Mutating a minibinder against a DUF3194 domain

The binder covered a stretch of β-sheet and its adjoining loops on a DUF3194 domain-containing protein from Thermoproteota. The surface mixed aromatic and aliphatic side chains with several charged ones.

Target sequence: MTALRRLIRLFFNTYYEEDAKRVIEALEREAAPSKVRVTRSRVVPELYYVEIPLAGVESREEAARLAEKLAATARAVSDTVFGVKAYVVGWEDSAG

Starting binder, 67 residues: SEESEAIRDTVEDALFKIVLRDLRKEGVKNIDKRKVRRKVKKFMKSLSDEQTQKILLGLFFGPDEEQ

The two are predicted to dock like this:
């Protein structure tokens, strides 16, 4: 049993570590003052997972718009960034 | 759902890359990427959401270096 906090979960891929760093920095700027949590896949080294807290977000629709904005931000960093997916978690538990 | 779809897509793509990497490491020539993708898709259809999430966690927190 787990209680999920309201987060955006974002996956992205790049073969270039400097581009991954730039993605992370861009996401942190947009999430400020919230810190992002980043995990790099041990099995697929180009794959990264980012957790982005939803502090101050009042609705699921606002959270979804932010998720889309963050995905667009990640894609815009470099042509080498691919496979970007973002979605919102934790909102269903609040509603229920 | 959006979450389930995103997780499944991420796992499918990762498994496809792993299979290709393993075939290349074994020296296999003339790898048919379409056939590999179809086999991975078929495997994905056999998985529950729970199994898929466990594979996703394995991709990040991994087995030992012996694999």
């Amino acid at each position: 049993m787990t209680a999920l906090r309201r987060l955006i979960r974002l996956f992205f891929n790049t073969y270039y570590e400097e581009d991954a760093k730039r993605v992370i920095e861009a996401l942190e700027r947009e999430a400020a003052p919230s810190k992002v949590r980043v995990t790099r896949s041990r099995v697929v080294p180009e794959l990264y997972y980012v957790e982005i807290p939803l502090a101050g977000v009042e609705s699921r629709e606002e959270a979804a718009r932010l998720a889309e904005k963050l995905a667009a931000t990640a894609r815009a960093v470099s042509d080498t960034v691919f496979g970007v997916k973002a979605y919102v978690v934790g909102w269903e538990d609040s509603a229920g | 759902s959006e979450e389930s779809e995103a997780i499944r897509d991420t796992v499918e793509d990762a498994l496809f890359k792993i299979v290709l990497r393993d075939l290349r490491k074994e020296g296999v020539k003339n790898i048919d990427k379409r056939k590999v993708r179809r086999k991975v898709k078929k495997f994905m259809k056999s998985l529950s959401d729970e199994q898929t999430q466990k594979i996703l966690l394995g991709l990040f927190f991994g087995p030992d270096e012996e694999q």

Binder helix 1 ran from target Y87 and K85, past F11 and L47, to the loop carrying V43 and V44. Helix 3 lay against target F11, Y49 and the segment from T39 to V43. All structures and binding effects here were computed, not measured. Each step mutated the working design, the best so far, and only predicted improvements were carried forward.

1. F60I changed a helix 3 residue whose ring lay among target F11, T39, R40, S41, L47, Y48 and Y49. The variant was predicted to be a poorer binder than the starting design. Isoleucine made only a backbone hydrogen bond to target S41, although binder F61 gained contact with target Y49. The smaller, branched side chain probably could not fill the ring's pocket.

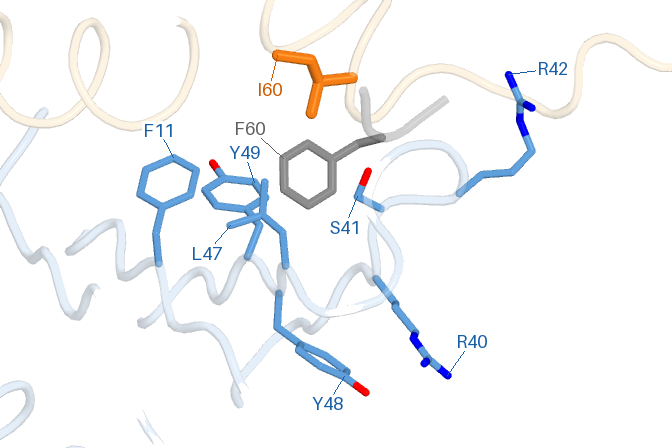
F60I near target F11, S41, L47 and Y49, with the old side chain gray, the new one orange and target residues blue. Dashes in these pictures mark polar contacts in a single prediction; only those that persist from model to model count as bonds in the text.

2. K17D/F60Q replaced that same ring and a helix 1 lysine, which hydrogen-bonded to target N13, formed a salt bridge with E46 and touched F82. In the prediction, the pair appeared to compromise binding severely. The binder could not be placed reliably. Aspartate may have been repelled by target E46, and glutamine may have been too polar for the pocket, but their effects could not be separated.

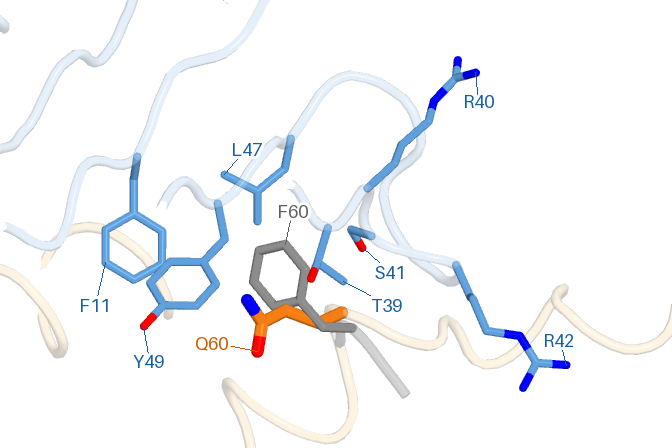
F60Q, overlaid on the earlier design's pose, with target F11, T39, L47 and Y49.

3. T10F/P63F altered a helix 1 threonine resting against target F11 and L47, and a tail proline with no lasting contact. The variant was expected to bind far worse, and no dependable pose emerged. A ring may have been too bulky at position 10, though losing the proline could also have mattered.

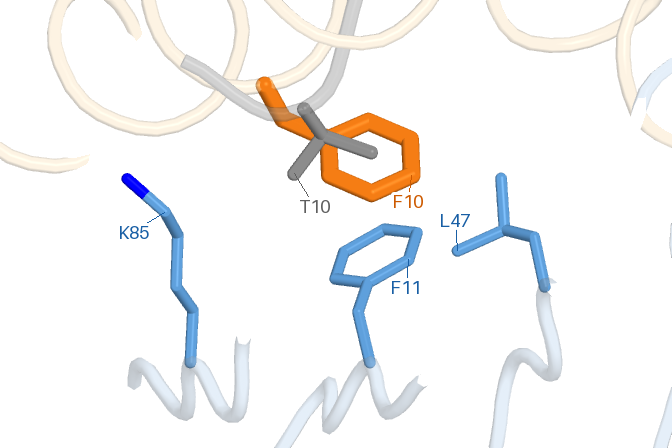
T10F beside target F11, L47 and K85.

4. E3R/E65F replaced two loop glutamates: E3 formed a salt bridge with target R9 and touched Y87, while E65 had no regular partner. Predicted affinity rose, and this became the working design. Binder R3 still touched target Y87 but sat near the like charge of R9, and F65 found no steady partner. These contacts did not explain the gain.

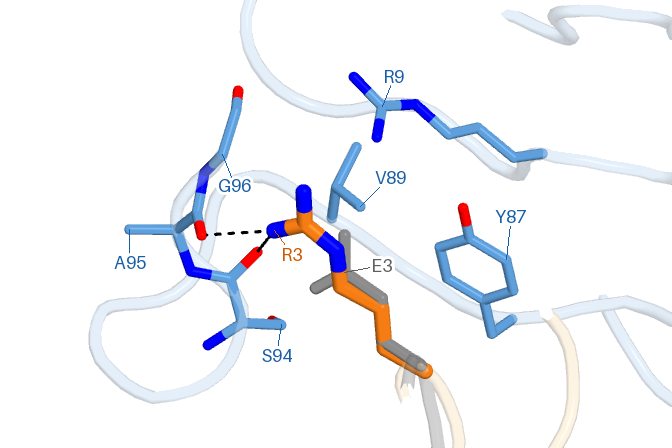
E3R near target R9, Y87 and V89.

5. A14T/F60Q changed a helix 1 alanine that grazed target V44, along with the pocket ring, whose backbone now also hydrogen-bonded to that of target R42. The result was predicted to be a much poorer binder than the working design, with no trustworthy pose. F60Q was the likelier cause, given steps 1 and 2, but it was never tried alone.

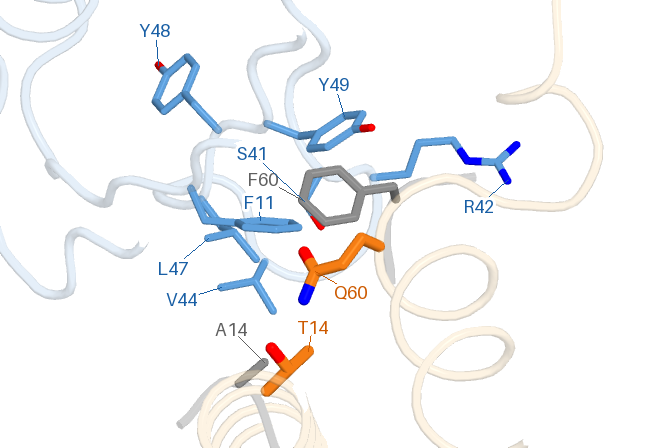
A14T/F60Q with target F11, R42, V44, L47 and Y49.

6. F60Y added a hydroxyl to the ring seated among target F11, L47 and Y49. As modelled, it appeared to weaken binding greatly. No reliable complex was obtained. The pocket may have lacked either room or a hydrogen-bond partner for the hydroxyl, since burying an unpaired polar group is costly.

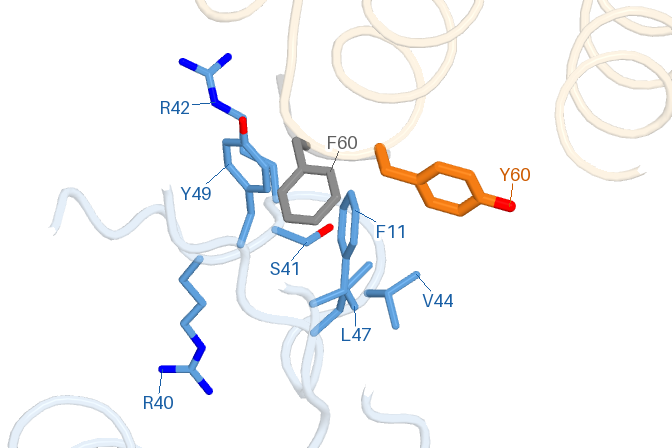
F60Y among target F11, R40, L47 and Y49.

7. A6N replaced a helix 1 alanine lying against target Y87. The variant was predicted to bind far worse, and its position on the target was uncertain. A methyl group probably suited this close approach to an aromatic ring better than a larger, polar amide, and asparagine also favors helices less.

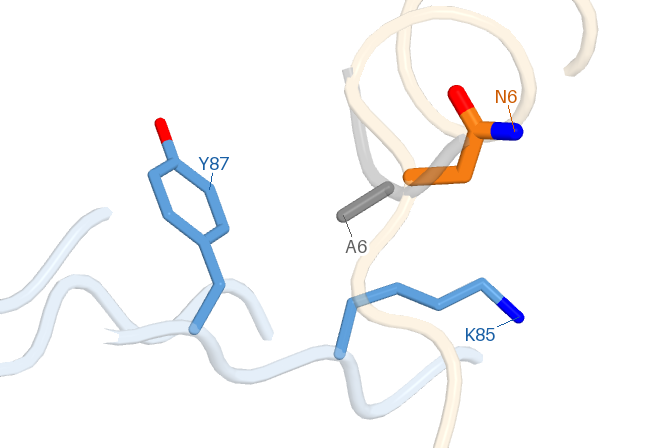
A6N, overlaid on the earlier design's pose, with target K85 and Y87.

8. R3V/A6I changed two residues touching target Y87, with the arginine also close to target R9. Computed affinity fell relative to the working design. Both new side chains still met Y87, and I6 also reached target K85, so lost contacts were not the explanation. Together with A6N, this hinted that position 6 needed to stay small, though R3V could have contributed.

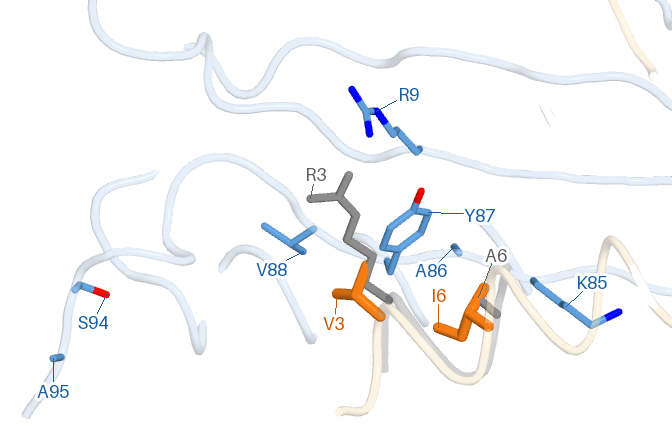
R3V/A6I near target R9, K85 and Y87.

9. L59F altered a helix 3 leucine that leaned on target V43 while its backbone hydrogen-bonded to S41, R42 and V43. The prediction was a poorer binder than the working design. Phenylalanine kept the V43 contact but lost those bonds, and the binder shifted. Binder F60 left target F11 and T39 and met V43, binder F61 reached F11, and binder A6 lost target Y87. The extra bulk probably pushed helix 3 out of register.

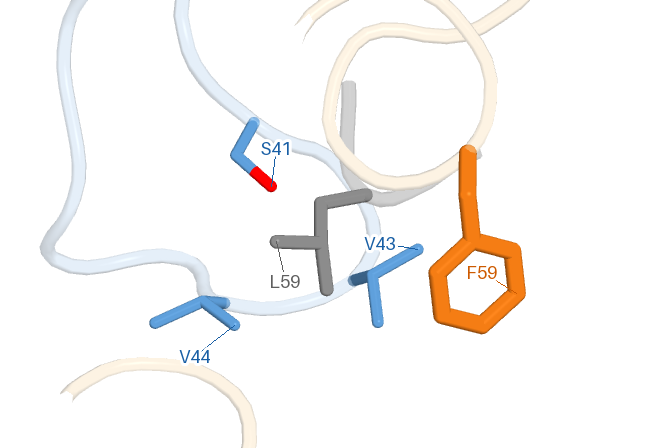
L59F beside target S41, V43 and V44.

10. L59A shortened the same leucine next to target V43. In the model, it appeared to compromise binding. Alanine only brushed V43, its backbone bonds were gone, and the pose moved again: binder L57 met target F11 and Y49, while binder F60 lost F11, T39 and R40. Since larger and smaller residues both disturbed the pose, leucine's size seemed to hold the backbone where it could pair with the target.

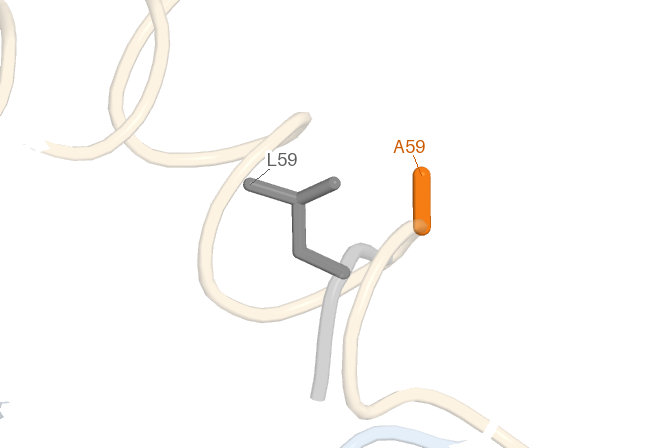
L59A, with the old binder overlaid on the new pose.

11. F61L changed a helix 3 residue that touched target T39 and made a backbone hydrogen bond to R42. The variant was expected to bind about as well and was not kept. Leucine made only glancing contact with R42, suggesting that this ring contributed much less than its neighbor F60.

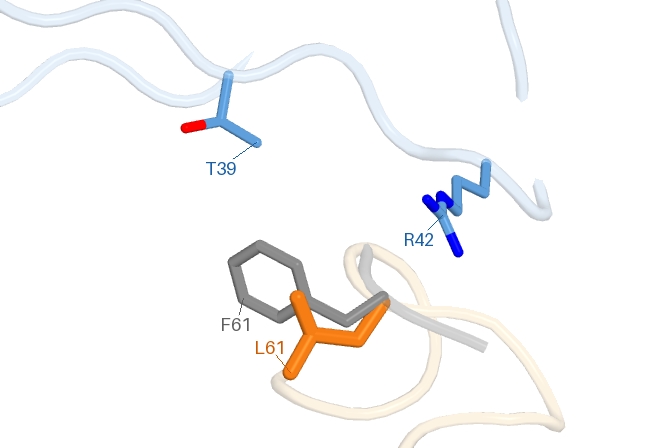
F61L with target T39 and R42.

12. I18W replaced a helix 1 isoleucine nestled against target V43 and V44. Predicted affinity fell sharply, and the binder had no well-defined placement. The broad indole ring was probably too large for the space beside these valines.

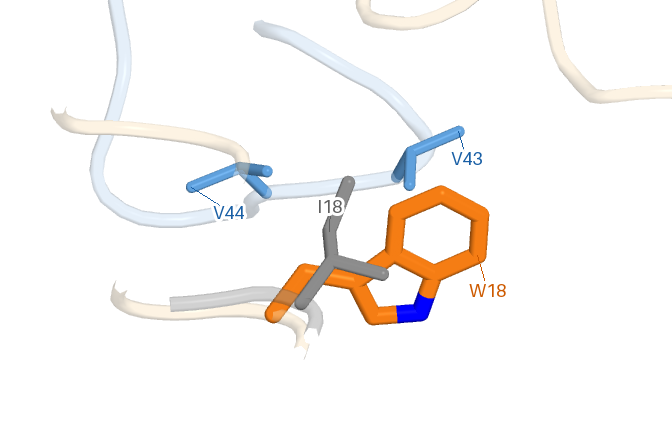
I18W beside target V43 and V44.

13. T10V/D13N changed the threonine against target F11 and L47, and a helix 1 aspartate without a steady contact. The pair was predicted to make a better binder and joined the working design. V10 kept both contacts and added target K85, while binder N13 stayed unengaged. Swapping a hydroxyl for a methyl plausibly suited this nonpolar patch without the bulk of phenylalanine, but removing the aspartate's charge may also have helped.

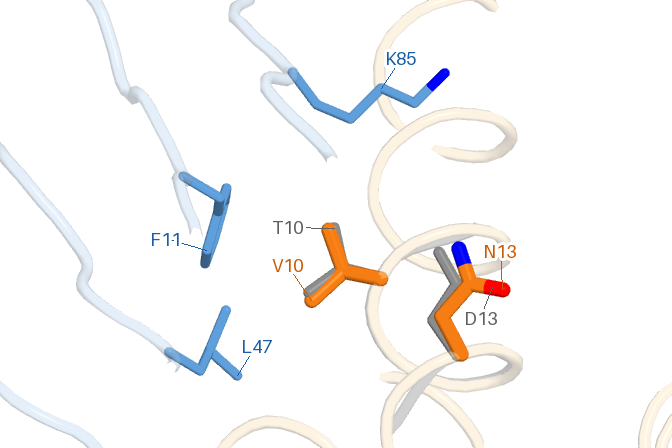
T10V/D13N with target F11, L47 and K85.

14. K17L replaced the lysine that hydrogen-bonded to target N13, paired with E46 and touched F82. By computation, it appeared to boost binding, and it was kept. Leucine gave up the polar bonds and settled against target V44 and F82. Exposed salt bridges often yield little because water competes for both partners, so nonpolar contact was probably worth more here.

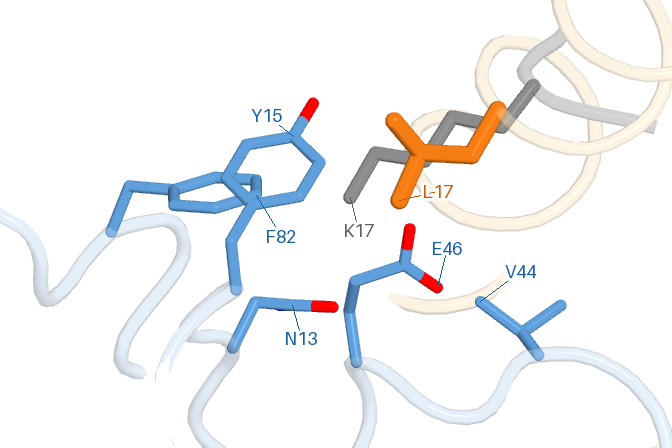
K17L among target N13, V44, E46 and F82.

15. L17H changed that new leucine between target V44 and F82. The variant was predicted to bind much worse. Histidine only skimmed target Y15 and F82, and a contact gained between binder F61 and target T39 did not compensate. A rigid, polar ring probably covered this patch poorly.

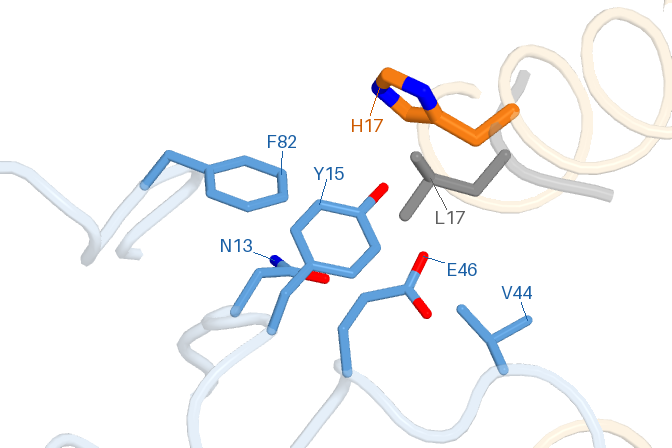
L17H near target Y15, V44 and F82.

16. D9Y replaced a helix 1 aspartate that lay against target K85 and formed a salt bridge with it. Modelled affinity stayed level, so the aspartate remained. Tyrosine touched target G83 and K85, while binder V10 lost its K85 contact. The new packing may have roughly balanced the losses.

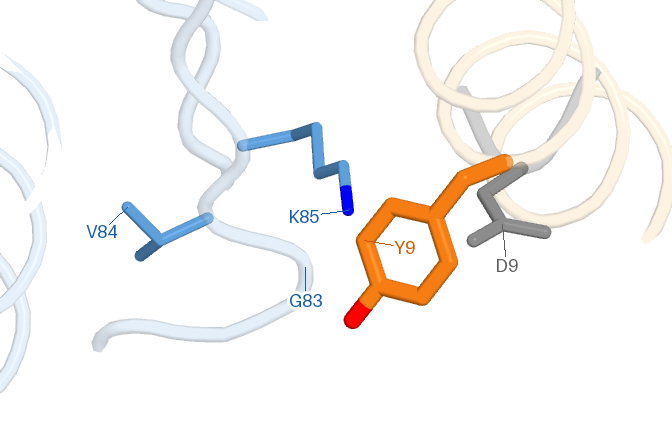
D9Y with target G83, V84 and K85.

17. R3G removed the side chain that touched target Y87 and sat near R9. The variant was predicted to be a better binder and became the working design. Glycine scarcely met Y87, but binder E2 now touched target V89 and hydrogen-bonded to the backbone of G90 and W91, while binder L17 lost target V44. Glycine may have relieved charge repulsion and let the N-terminus bend toward these new partners.

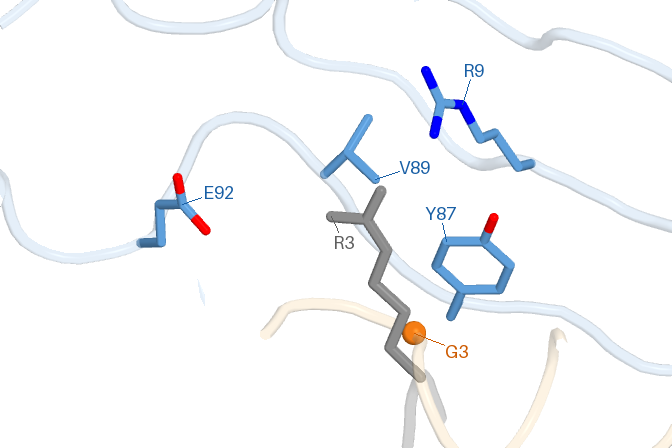
R3G near target R9, Y87, V89 and E92.

18. Q67N shortened the binder's C-terminal side chain, which had no persistent target contact. In the prediction it appeared neutral, and it was not adopted. Asparagine found no partner either, probably because it lay away from the interface.

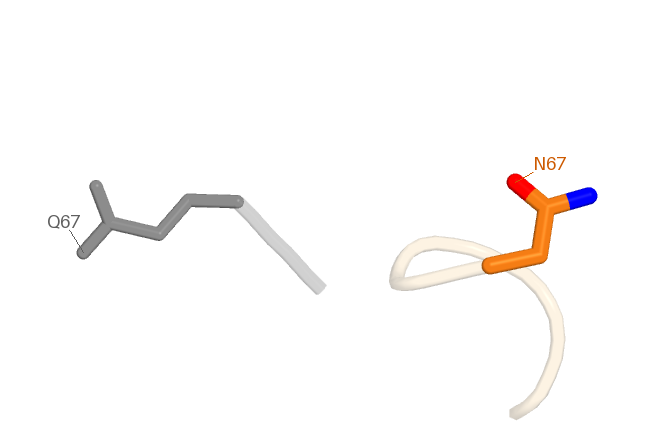
Q67N, with the old binder overlaid on the new pose.

19. K33R/Q67N combined that tail mutation with one in helix 2, at a lysine that also lacked a steady target contact. The variant was expected to bind about as well and was set aside. Neither new residue engaged the target, and both substitutions preserved charge, which likely explained the result.

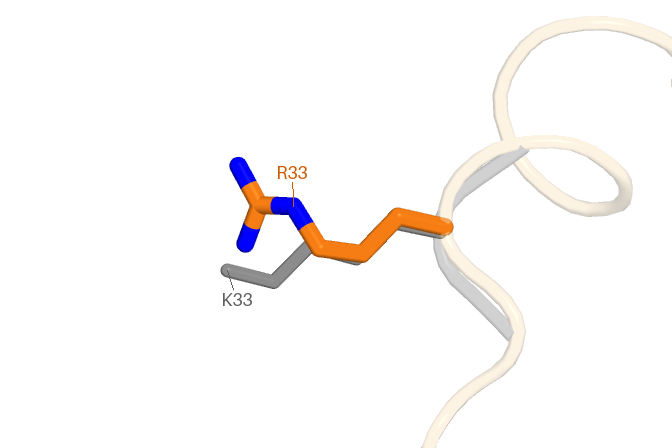
K33R on the binder, with no target residue close enough to show.

The best design overall came from step 17: SEGSEAIRDVVENALFLIVLRDLRKEGVKNIDKRKVRRKVKKFMKSLSDEQTQKILLGLFFGPDFEQ

It differed from the start by E3G/T10V/D13N/K17L/E65F and was predicted to bind far better, with a confidently modelled interface.

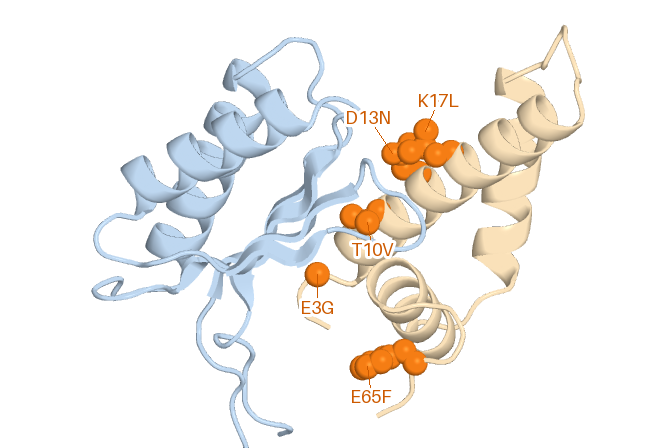
The final complex, with the target pale blue, the binder pale orange and side chains that differ from the start as orange spheres.

The predictions favored a helix 3 anchored by phenylalanine at binder position 60, in the pocket around target F11, L47 and Y49, where even tyrosine was a poor substitute. Beside it they favored leucine at 59, with its backbone bonded to target S41 through V43. Along helix 1 they favored nonpolar side chains of modest size: alanine at 6 against target Y87, valine at 10 (tried only with D13N) against F11 and L47, leucine at 17 against F82, and isoleucine at 18 against V43 and V44. Glycine was preferred at 3, with binder E2 reaching the target backbone at G90 through E92.

Binder positions 9, 33, 61 and 67 tolerated the substitutions tried. The predictions argued against polar replacements at 6, 17 and 60, against resizing 59, and against large rings at 18 and probably 10.